The target was a DUF4164 domain-containing protein from Tistrella, possibly a single domain of it: MDTSSSHDQIAKKLQDVGAMLEMQARKLHDDGNEGGALSRDQQELHDAYRALKTRLEDGVRDLAAFDREVDRLEERVTAWMGQVETRPASRPSRS

The starting binder was a nanobody (VHH), numbered here sequentially along its chain: QVQLQESGGGLVQPGGSLRLSCAASGFTFSDYVMYWVRQAPEKGLEWVSTILSSNGRTYYKDSVKGRFTVSRDNAKNTLYLQMNSLKPEDAAQYYCARNSDDDPSTFYRGQGTQVTVSS

This is the structural model for those sequences.
């Protein structure tokens, strides 16, 4: 099996997860829903993302196990995205 | 230059269906996560759906799950949203979106396409 190709596929998936986190962060800021449990959840997800990104950059011994960790983070991010949509906005921000 | 152009909106009755399209150009479409978002009058932007670039997995806001289907055709650089069983609360301006390259605080979107649901 071409581990270089598998590494690139996993890296692309992790990049997708990062993109989703960034997209929702902008929505929360624009809606004024800062602080509280969702903000704490966002920080935990970003920390998890950064940790996986660093491990991938440093080299991963077991790509299959790492891929499953990325899948789990993807699921957590999408579940969090659903929770954000059910909270009322406190007020729009303006610059 | 990144360009996104939405189309396919219109007026439908409750329970009706619409298929939105988003034509993409100016970037390698197959490399990017794509989103559908919507904005009702006097409301903020609301996330509707996501489709990943890596494996094509799809995700939906709970209120549209089972009624909306996002898909992509990478050969045609086109994103789709099939909307079935439309409800008055689905009425909004719909946009396709892509994360920004140069400013992580922004995203690209097109002009949008209007979906109106009324009897």
């Amino acid at each position: 099996m071409d581990t270089s190709s598998s590494h690139d596929q996993i890296a692309k998936k992790l990049q997708d997860v990062g993109a989703m986190l960034e997209m929702q962060a902008r929505k929360l800021h624009d809606d004024g829903n800062e602080g509280g449990a969702l903000s704490r959840d966002q920080q935990e997800l970003h920390d998890a993302y950064r940790a996986l990104k660093t491990r991938l950059e440093d080299g991963v011994r077991d790509l299959a196990a790492f891929d499953r960790e990325v899948d789990r983070l993807e699921e957590r991010v999408t579940a969090w995205m659903g929770q954000v949509e059910t909270r009322p906005a406190s007020r729009p921000s303006r610059s | 230059q990144v360009q996104l152009q939405e189309s396919g909106g219109g007026l439908v009755q409750p329970g009706g269906s619409l298929r939105l399209s988003c034509a993409a150009s100016g970037f390698t479409f197959s490399d990017y996560v794509m989103y559908w978002v919507r904005q009702a009058p006097e409301k903020g932007l609301e996330w509707v759906s996501t489709i990943l670039s890596s494996n094509g997995r799809t995700y939906y806001k709970d209120s549209v799950k089972g009624r909306f289907t996002v898909s992509r055709d990478n050969a045609k650089n086109t994103l789709y949203l099939q909307m079935n069983s439309l409800k008055p609360e689905d009425a909004a301006q719909y946009y396709c979106a892509r994360n920004s390259d140069d400013d992580p605080s922004t995203f690209y979107r097109g002009q949008g396409t209007q979906v109106t649901v009324s009897s």

All structures and changes in binding described here were predicted by computation rather than observed in experiments.

The first mutant carried the binder edits Arg57Lys and Ser105Thr. Arg57, in CDR2, had formed salt bridges with target Asp71 and Glu74 while lying near the like-charged Lys13, and Ser105, in CDR3, had grazed target Arg26. Predicted affinity following these edits was lower, and the starting design was kept. Thr105 remained marginal, while Lys57 paired only with Glu74, suggesting that lysine could not span the acidic patch as arginine's broad guanidinium group did.

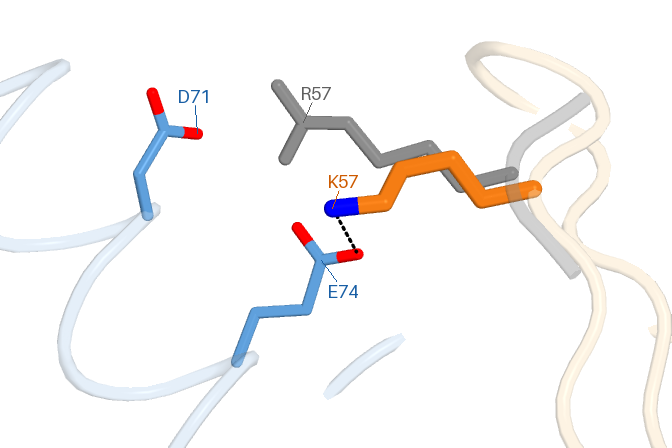
Arg57Lys beside target Asp71 and Glu74, with the old side chain gray, the new one orange and target residues blue. Throughout, dashed lines are the polar contacts of just the one model drawn; the description keeps to bonds found in a majority of the models.

Ser30Asp altered a CDR1 residue whose backbone hydrogen-bonded to target Lys12, and Thr50Ser a CDR2 residue resting against target Met20. Together they were expected to leave affinity about the same, and neither was retained. Asp30 only brushed Lys12, as Ser50 did target Met20 and Met81, so the original contacts probably contributed little.

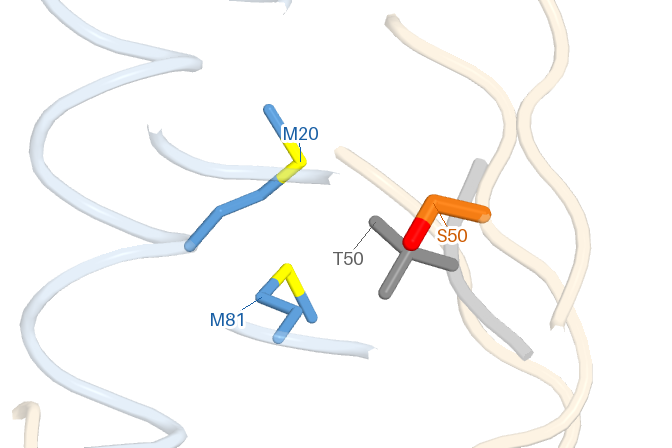
Thr50Ser with target Met20 and Met81.

Val33His and Arg57Leu replaced a CDR1 valine packed against target Asp16 and the arginine bridging target Asp71 and Glu74. Next to the starting design, this mutant was predicted to bind far worse. No reliable binding arrangement emerged, possibly because leucine could not pair with the acids or because histidine crowded Asp16.

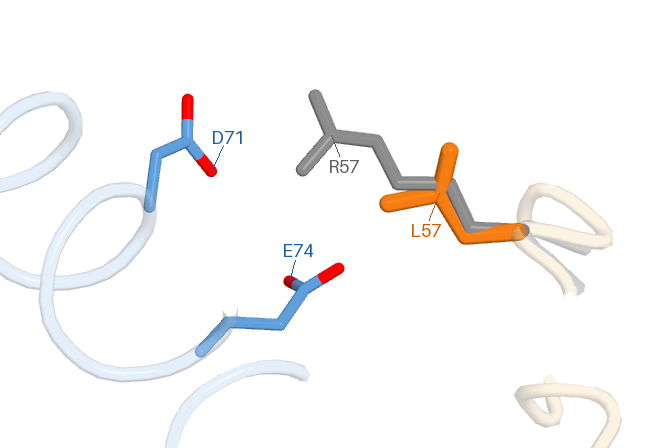
Arg57Leu laid onto the earlier design's pose, with target Asp71 and Glu74.

Ser54Thr was combined with Pro104Ser. In CDR2, Ser54 had lain against target Lys12 and Lys13 and hydrogen-bonded to target Asp16 through backbone and side chain; in CDR3, the Pro104 backbone had bonded to target Arg26. Computed affinity turned out much lower. The binder could not be placed with confidence, leaving extra bulk at position 54 and a looser CDR3 as possible causes.

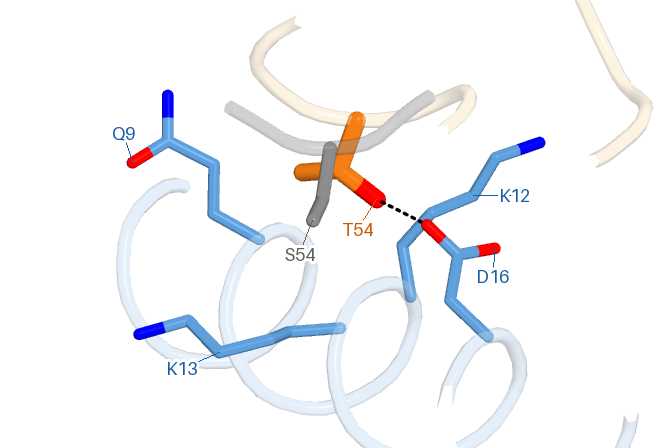
Ser54Thr with target Gln9, Lys12, Lys13 and Asp16.

Asp31Pro and Ser54Glu changed a CDR1 aspartate salt-bridged to target Lys12 and the serine bonded to target Asp16. These edits were expected to lower affinity sharply. The modelled complex was uncertain, but glutamate may have repelled Asp16, and proline had no charge to offer Lys12.

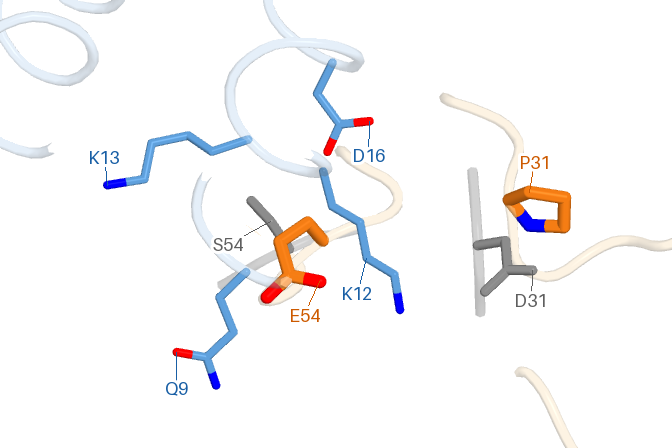
Ser54Glu and Asp31Pro near target Lys12, Lys13 and Asp16.

Thr50Val and Tyr59His both fell in CDR2, where Thr50 had touched target Met20 and Tyr59 had hydrogen-bonded to target Glu74 while packing against it and Thr78. Compared with the starting design, the mutant was predicted to bind far better, and it became the best design so far. Val50 and His59 kept their predecessors' contacts, while new packing appeared between binder Glu46 and target Glu85, and between binder Arg57 and target Glu74. The smaller ring may have let the surfaces settle closer, although neither edit was tested alone.

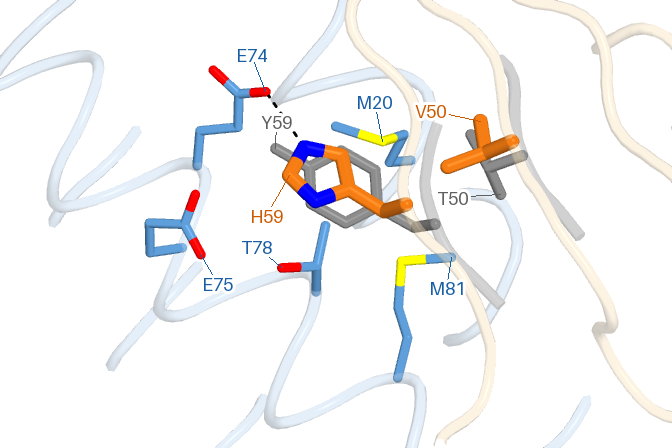
Tyr59His and Thr50Val with target Met20, Glu74 and Thr78.

Leu52Lys and Ser54Trp replaced a CDR2 leucine lying against target Asp16 and Met20 and the serine bonded to Asp16. Modelled affinity following these edits fell far below that of the best design so far. No dependable structure resulted; plausibly, tryptophan was too large for the serine's place, or lysine's charge was poorly accommodated beside methionine.

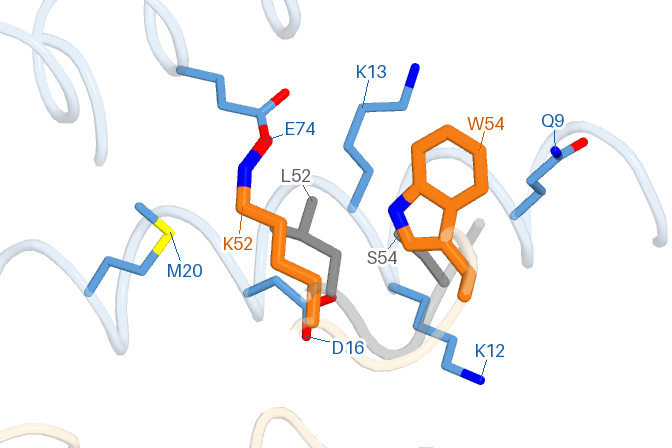
Ser54Trp and Leu52Lys near target Lys12, Lys13, Asp16 and Met20.

In CDR1, Asp31Glu lengthened a residue whose backbone now bonded to target Lys12, and Val33His enlarged the one against target Asp16. The pair was expected to reduce affinity greatly. Its contacts could not be trusted, but the similar fate of the earlier His33 mutant suggested, without proving, that room there was limited.

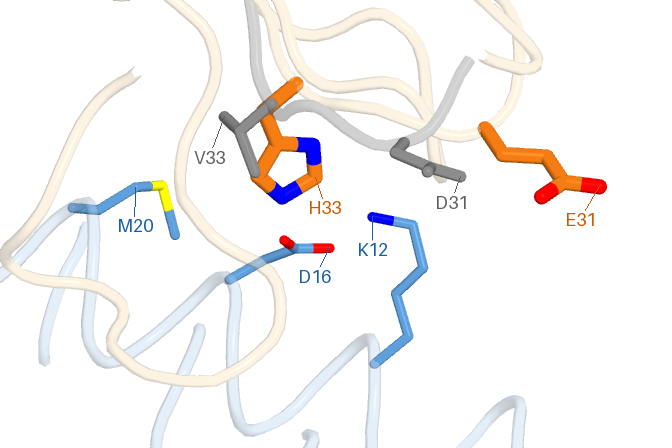
Val33His and Asp31Glu with target Lys12, Asp16 and Met20.

Tyr35Leu was paired with Arg57Asp. Tyr35, in CDR1, had hydrogen-bonded to the backbone of target Ala19 and Met20 and packed against Met20 and Met23, while Arg57 had engaged target Asp71 and Glu74. Next to the best design so far, the mutant was predicted to bind much worse. The binder shifted, Leu35 retained only Met23, and binder Asn99 lost its hydrogen bond to Ala19. Asp57 faced the like charge of Glu74, so both repulsion and the missing tyrosine hydroxyl probably mattered.

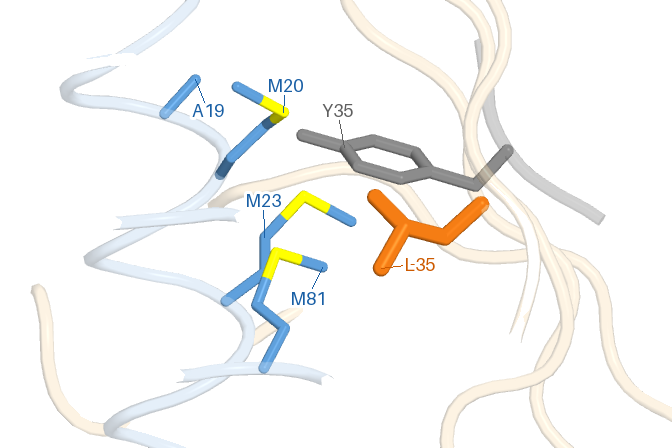
Tyr35Leu with target Ala19, Met20, Met23 and Met81.

Ser54Thr and Arg57Gln altered the binder's partners for target Asp16 and for target Asp71 and Glu74, respectively. Predicted affinity came out far lower. Thr54 kept its backbone bond to Asp16 and its packing against target Lys12, but lost the side-chain bond and the contact with target Lys13; Gln57 scarcely reached Glu74. Weaker engagement of these acidic sites was the likely cause.

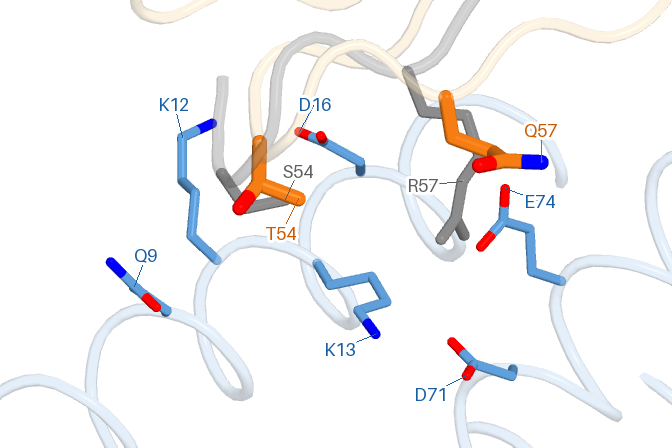
Ser54Thr and Arg57Gln near target Lys12, Asp16, Asp71 and Glu74.

Val50Thr restored threonine at the position contacting target Met20, and Pro104Phe replaced a proline that now rested against target Glu22. These edits were expected to raise affinity, and the mutant was carried forward as the best design so far. Thr50 still met Met20, and Phe104 made no consistent target contact. However, the backbones of binder Asp102 and Ser105 gained hydrogen bonds to target Arg26, and binder Thr106 bonded to target Asp30. Removing proline may have allowed CDR3 to rearrange, though the edits were not separated.

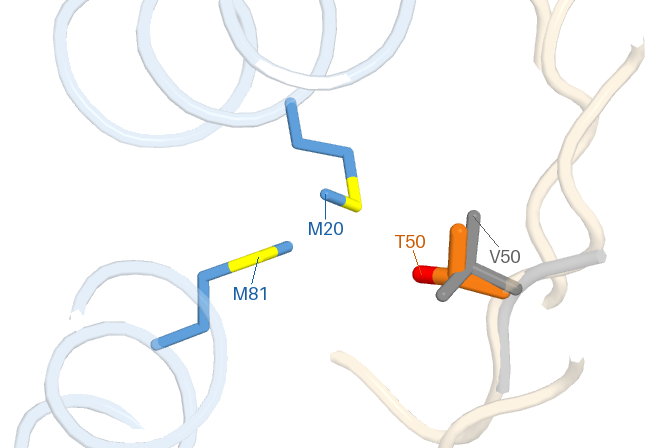
Val50Thr with target Met20 and Met81.

Leu52Asp and Ser53Glu introduced acids into CDR2, where Leu52 had covered target Asp16 and Met20 and Ser53 had hydrogen-bonded to target Lys12 and Asp16. Against the best design so far, this mutant was computed to bind far worse. No credible placement was found, consistent with repulsion between the new carboxylates and Asp16.

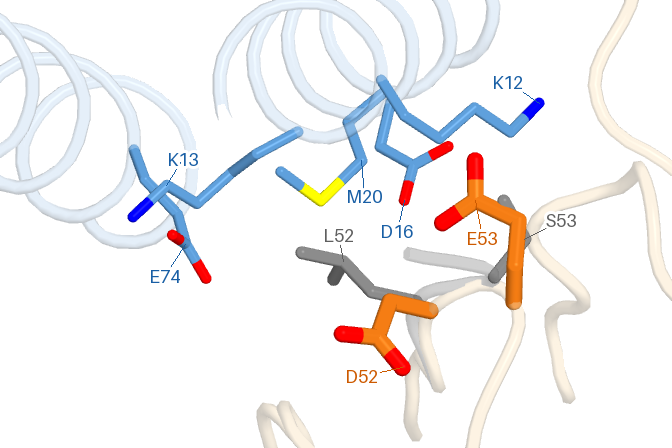
Ser53Glu and Leu52Asp laid onto the earlier design's pose, near target Lys12, Asp16 and Met20.

Asp103Ser and Ser105Gly changed CDR3 residues that held target Arg26 through a salt bridge and a backbone hydrogen bond, respectively. Predicted affinity was essentially unchanged, and the edits were set aside. Ser103 and Gly105 only skimmed the target, and binder Asp102 lost its bond to Arg26 and Thr106 its packing there. The contacts did not explain this tolerance, although solvent may have compensated for the lost polar interactions.

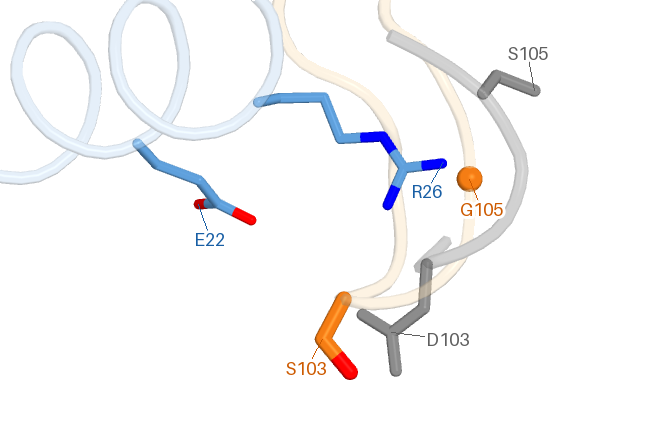
Asp103Ser and Ser105Gly with target Glu22 and Arg26.

Ser54Gly removed the hydroxyl bonded to target Asp16, while His59Tyr enlarged the ring lying against target Glu74 and Thr78. The combination was expected to lower affinity severely. With no trustworthy model of the complex, either the missing hydroxyl or the larger ring could have been responsible.

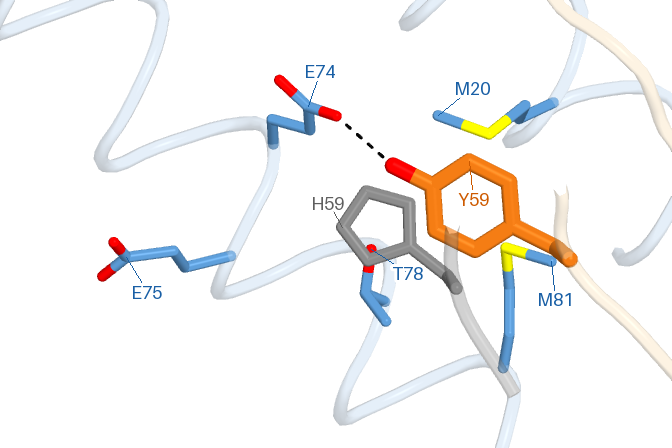
His59Tyr with target Met20, Glu74, Thr78 and Met81.

Ser105Thr was joined by Thr106Ala. The Ser105 backbone had bonded to target Arg26, and Thr106 had packed against target Arg26 and Lys27 and hydrogen-bonded to Asp30. Next to the best design so far, the mutant was predicted to bind about equally well, and it was not adopted. Thr105 preserved the backbone bond, whereas Ala106 touched only Arg26, implying that the bond to Asp30 was dispensable.

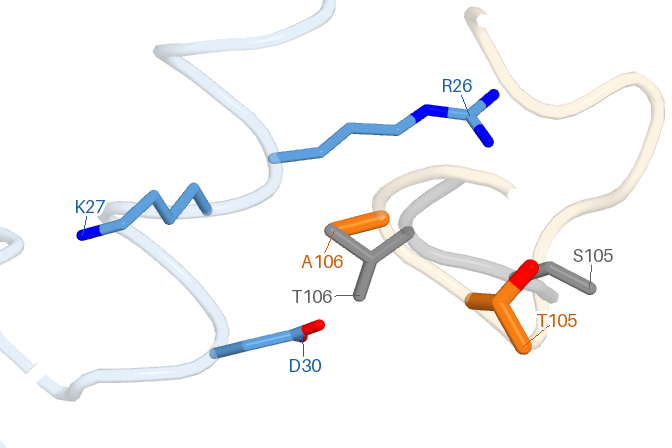
Thr106Ala and Ser105Thr with target Arg26, Lys27 and Asp30.

His59Tyr and Asp102Glu replaced the histidine hydrogen-bonded to target Glu74 and a CDR3 aspartate whose backbone bonded to target Arg26. Computed affinity following these edits was far lower. The binder's position was unresolved, but because Asp102Glu conserved the charge and the old contact involved the backbone, His59Tyr seemed the likelier cause.

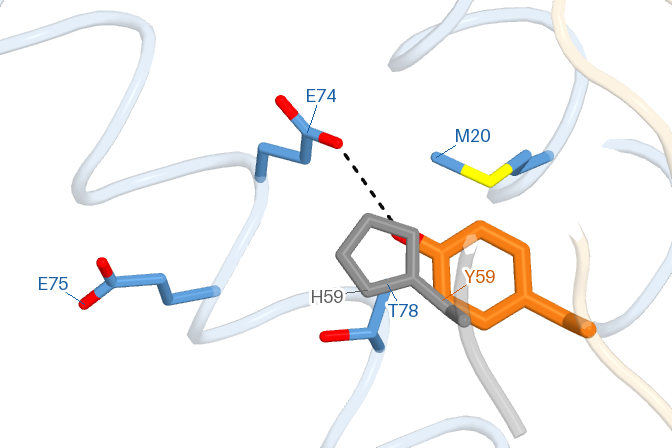
His59Tyr beside target Met20, Glu74, Glu75 and Thr78.

Leu52Ile and Ser54Glu altered the leucine against target Asp16 and Met20 and the serine contacting target Lys12, Lys13 and Asp16. They were expected to weaken binding greatly. Ile52 touched target Asp16 and Glu74 but not Met20, and Glu54 met only target Gln9. Binder Phe104 gained contact with target Glu22, but binder Tyr35, Ser53 and Asp102 lost hydrogen bonds to target Ala19, Lys12 and Arg26, respectively. Disruption around Asp16 appeared to have spread across the interface.

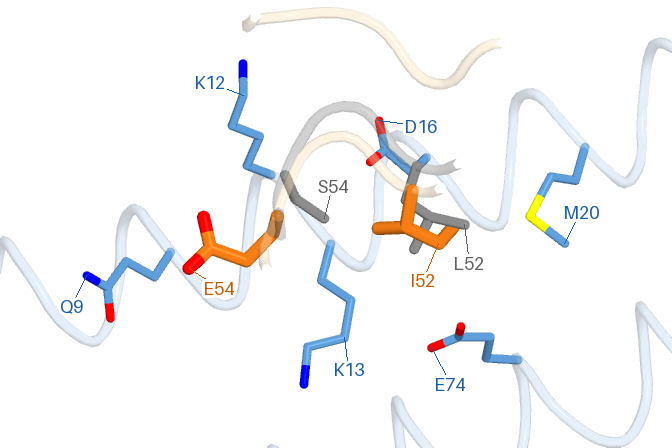
Ser54Glu and Leu52Ile near target Gln9, Asp16, Met20 and Glu74.

His59Tyr was also combined with Thr106Ile, changing the binder residues against target Glu74 and Thr78 and against target Arg26, Lys27 and Asp30. Relative to the best design so far, the mutant was predicted to bind far worse. No reliable complex was obtained. Isoleucine may have been too bulky, but every mutant restoring Tyr59 had fared badly, which pointed to a preference for histidine without isolating it.

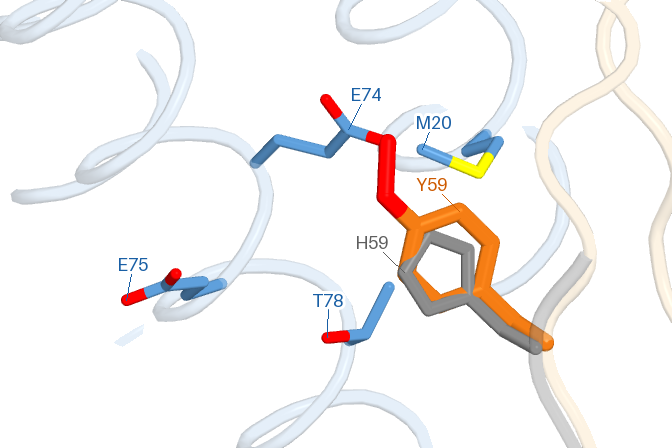
His59Tyr near target Met20, Glu74 and Thr78.

The best design overall came from the Val50Thr and Pro104Phe mutant and had this sequence: QVQLQESGGGLVQPGGSLRLSCAASGFTFSDYVMYWVRQAPEKGLEWVSTILSSNGRTHYKDSVKGRFTVSRDNAKNTLYLQMNSLKPEDAAQYYCARNSDDDFSTFYRGQGTQVTVSS

With position 50 returned to threonine, it differed from the start only by Tyr59His and Pro104Phe. It was predicted to bind far better than the starting design, and its interface was modelled with confidence.

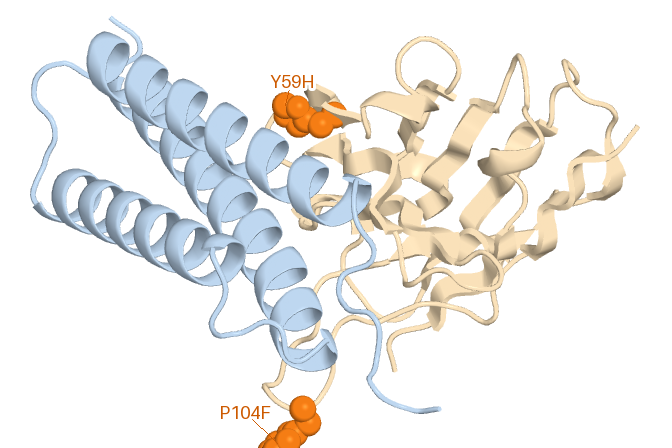
The final complex, with the target pale blue, the binder pale orange and the side chains changed by Tyr59His and Pro104Phe as orange spheres.

Although paired edits left individual contributions uncertain, the predictions favored an interface carried mainly by CDR2. Around target Asp16, they favored small hydrogen-bonding serines at binder positions 53 and 54, flanked by nonpolar Leu52 and compact Val33. Target Asp71, Glu74 and Thr78 were best served by arginine at binder position 57 and histidine at 59, and the target helix from Ala19 to Met23 by the ring and hydroxyl of binder Tyr35. Position 50 accepted several small side chains, and CDR3 tolerated changes at 103, 105 and 106, while Phe104 possibly helped through loop shape. The predictions disfavored acidic or bulky side chains near target Asp16, and every mutant that replaced binder Ser54 or Arg57 or returned His59 to tyrosine.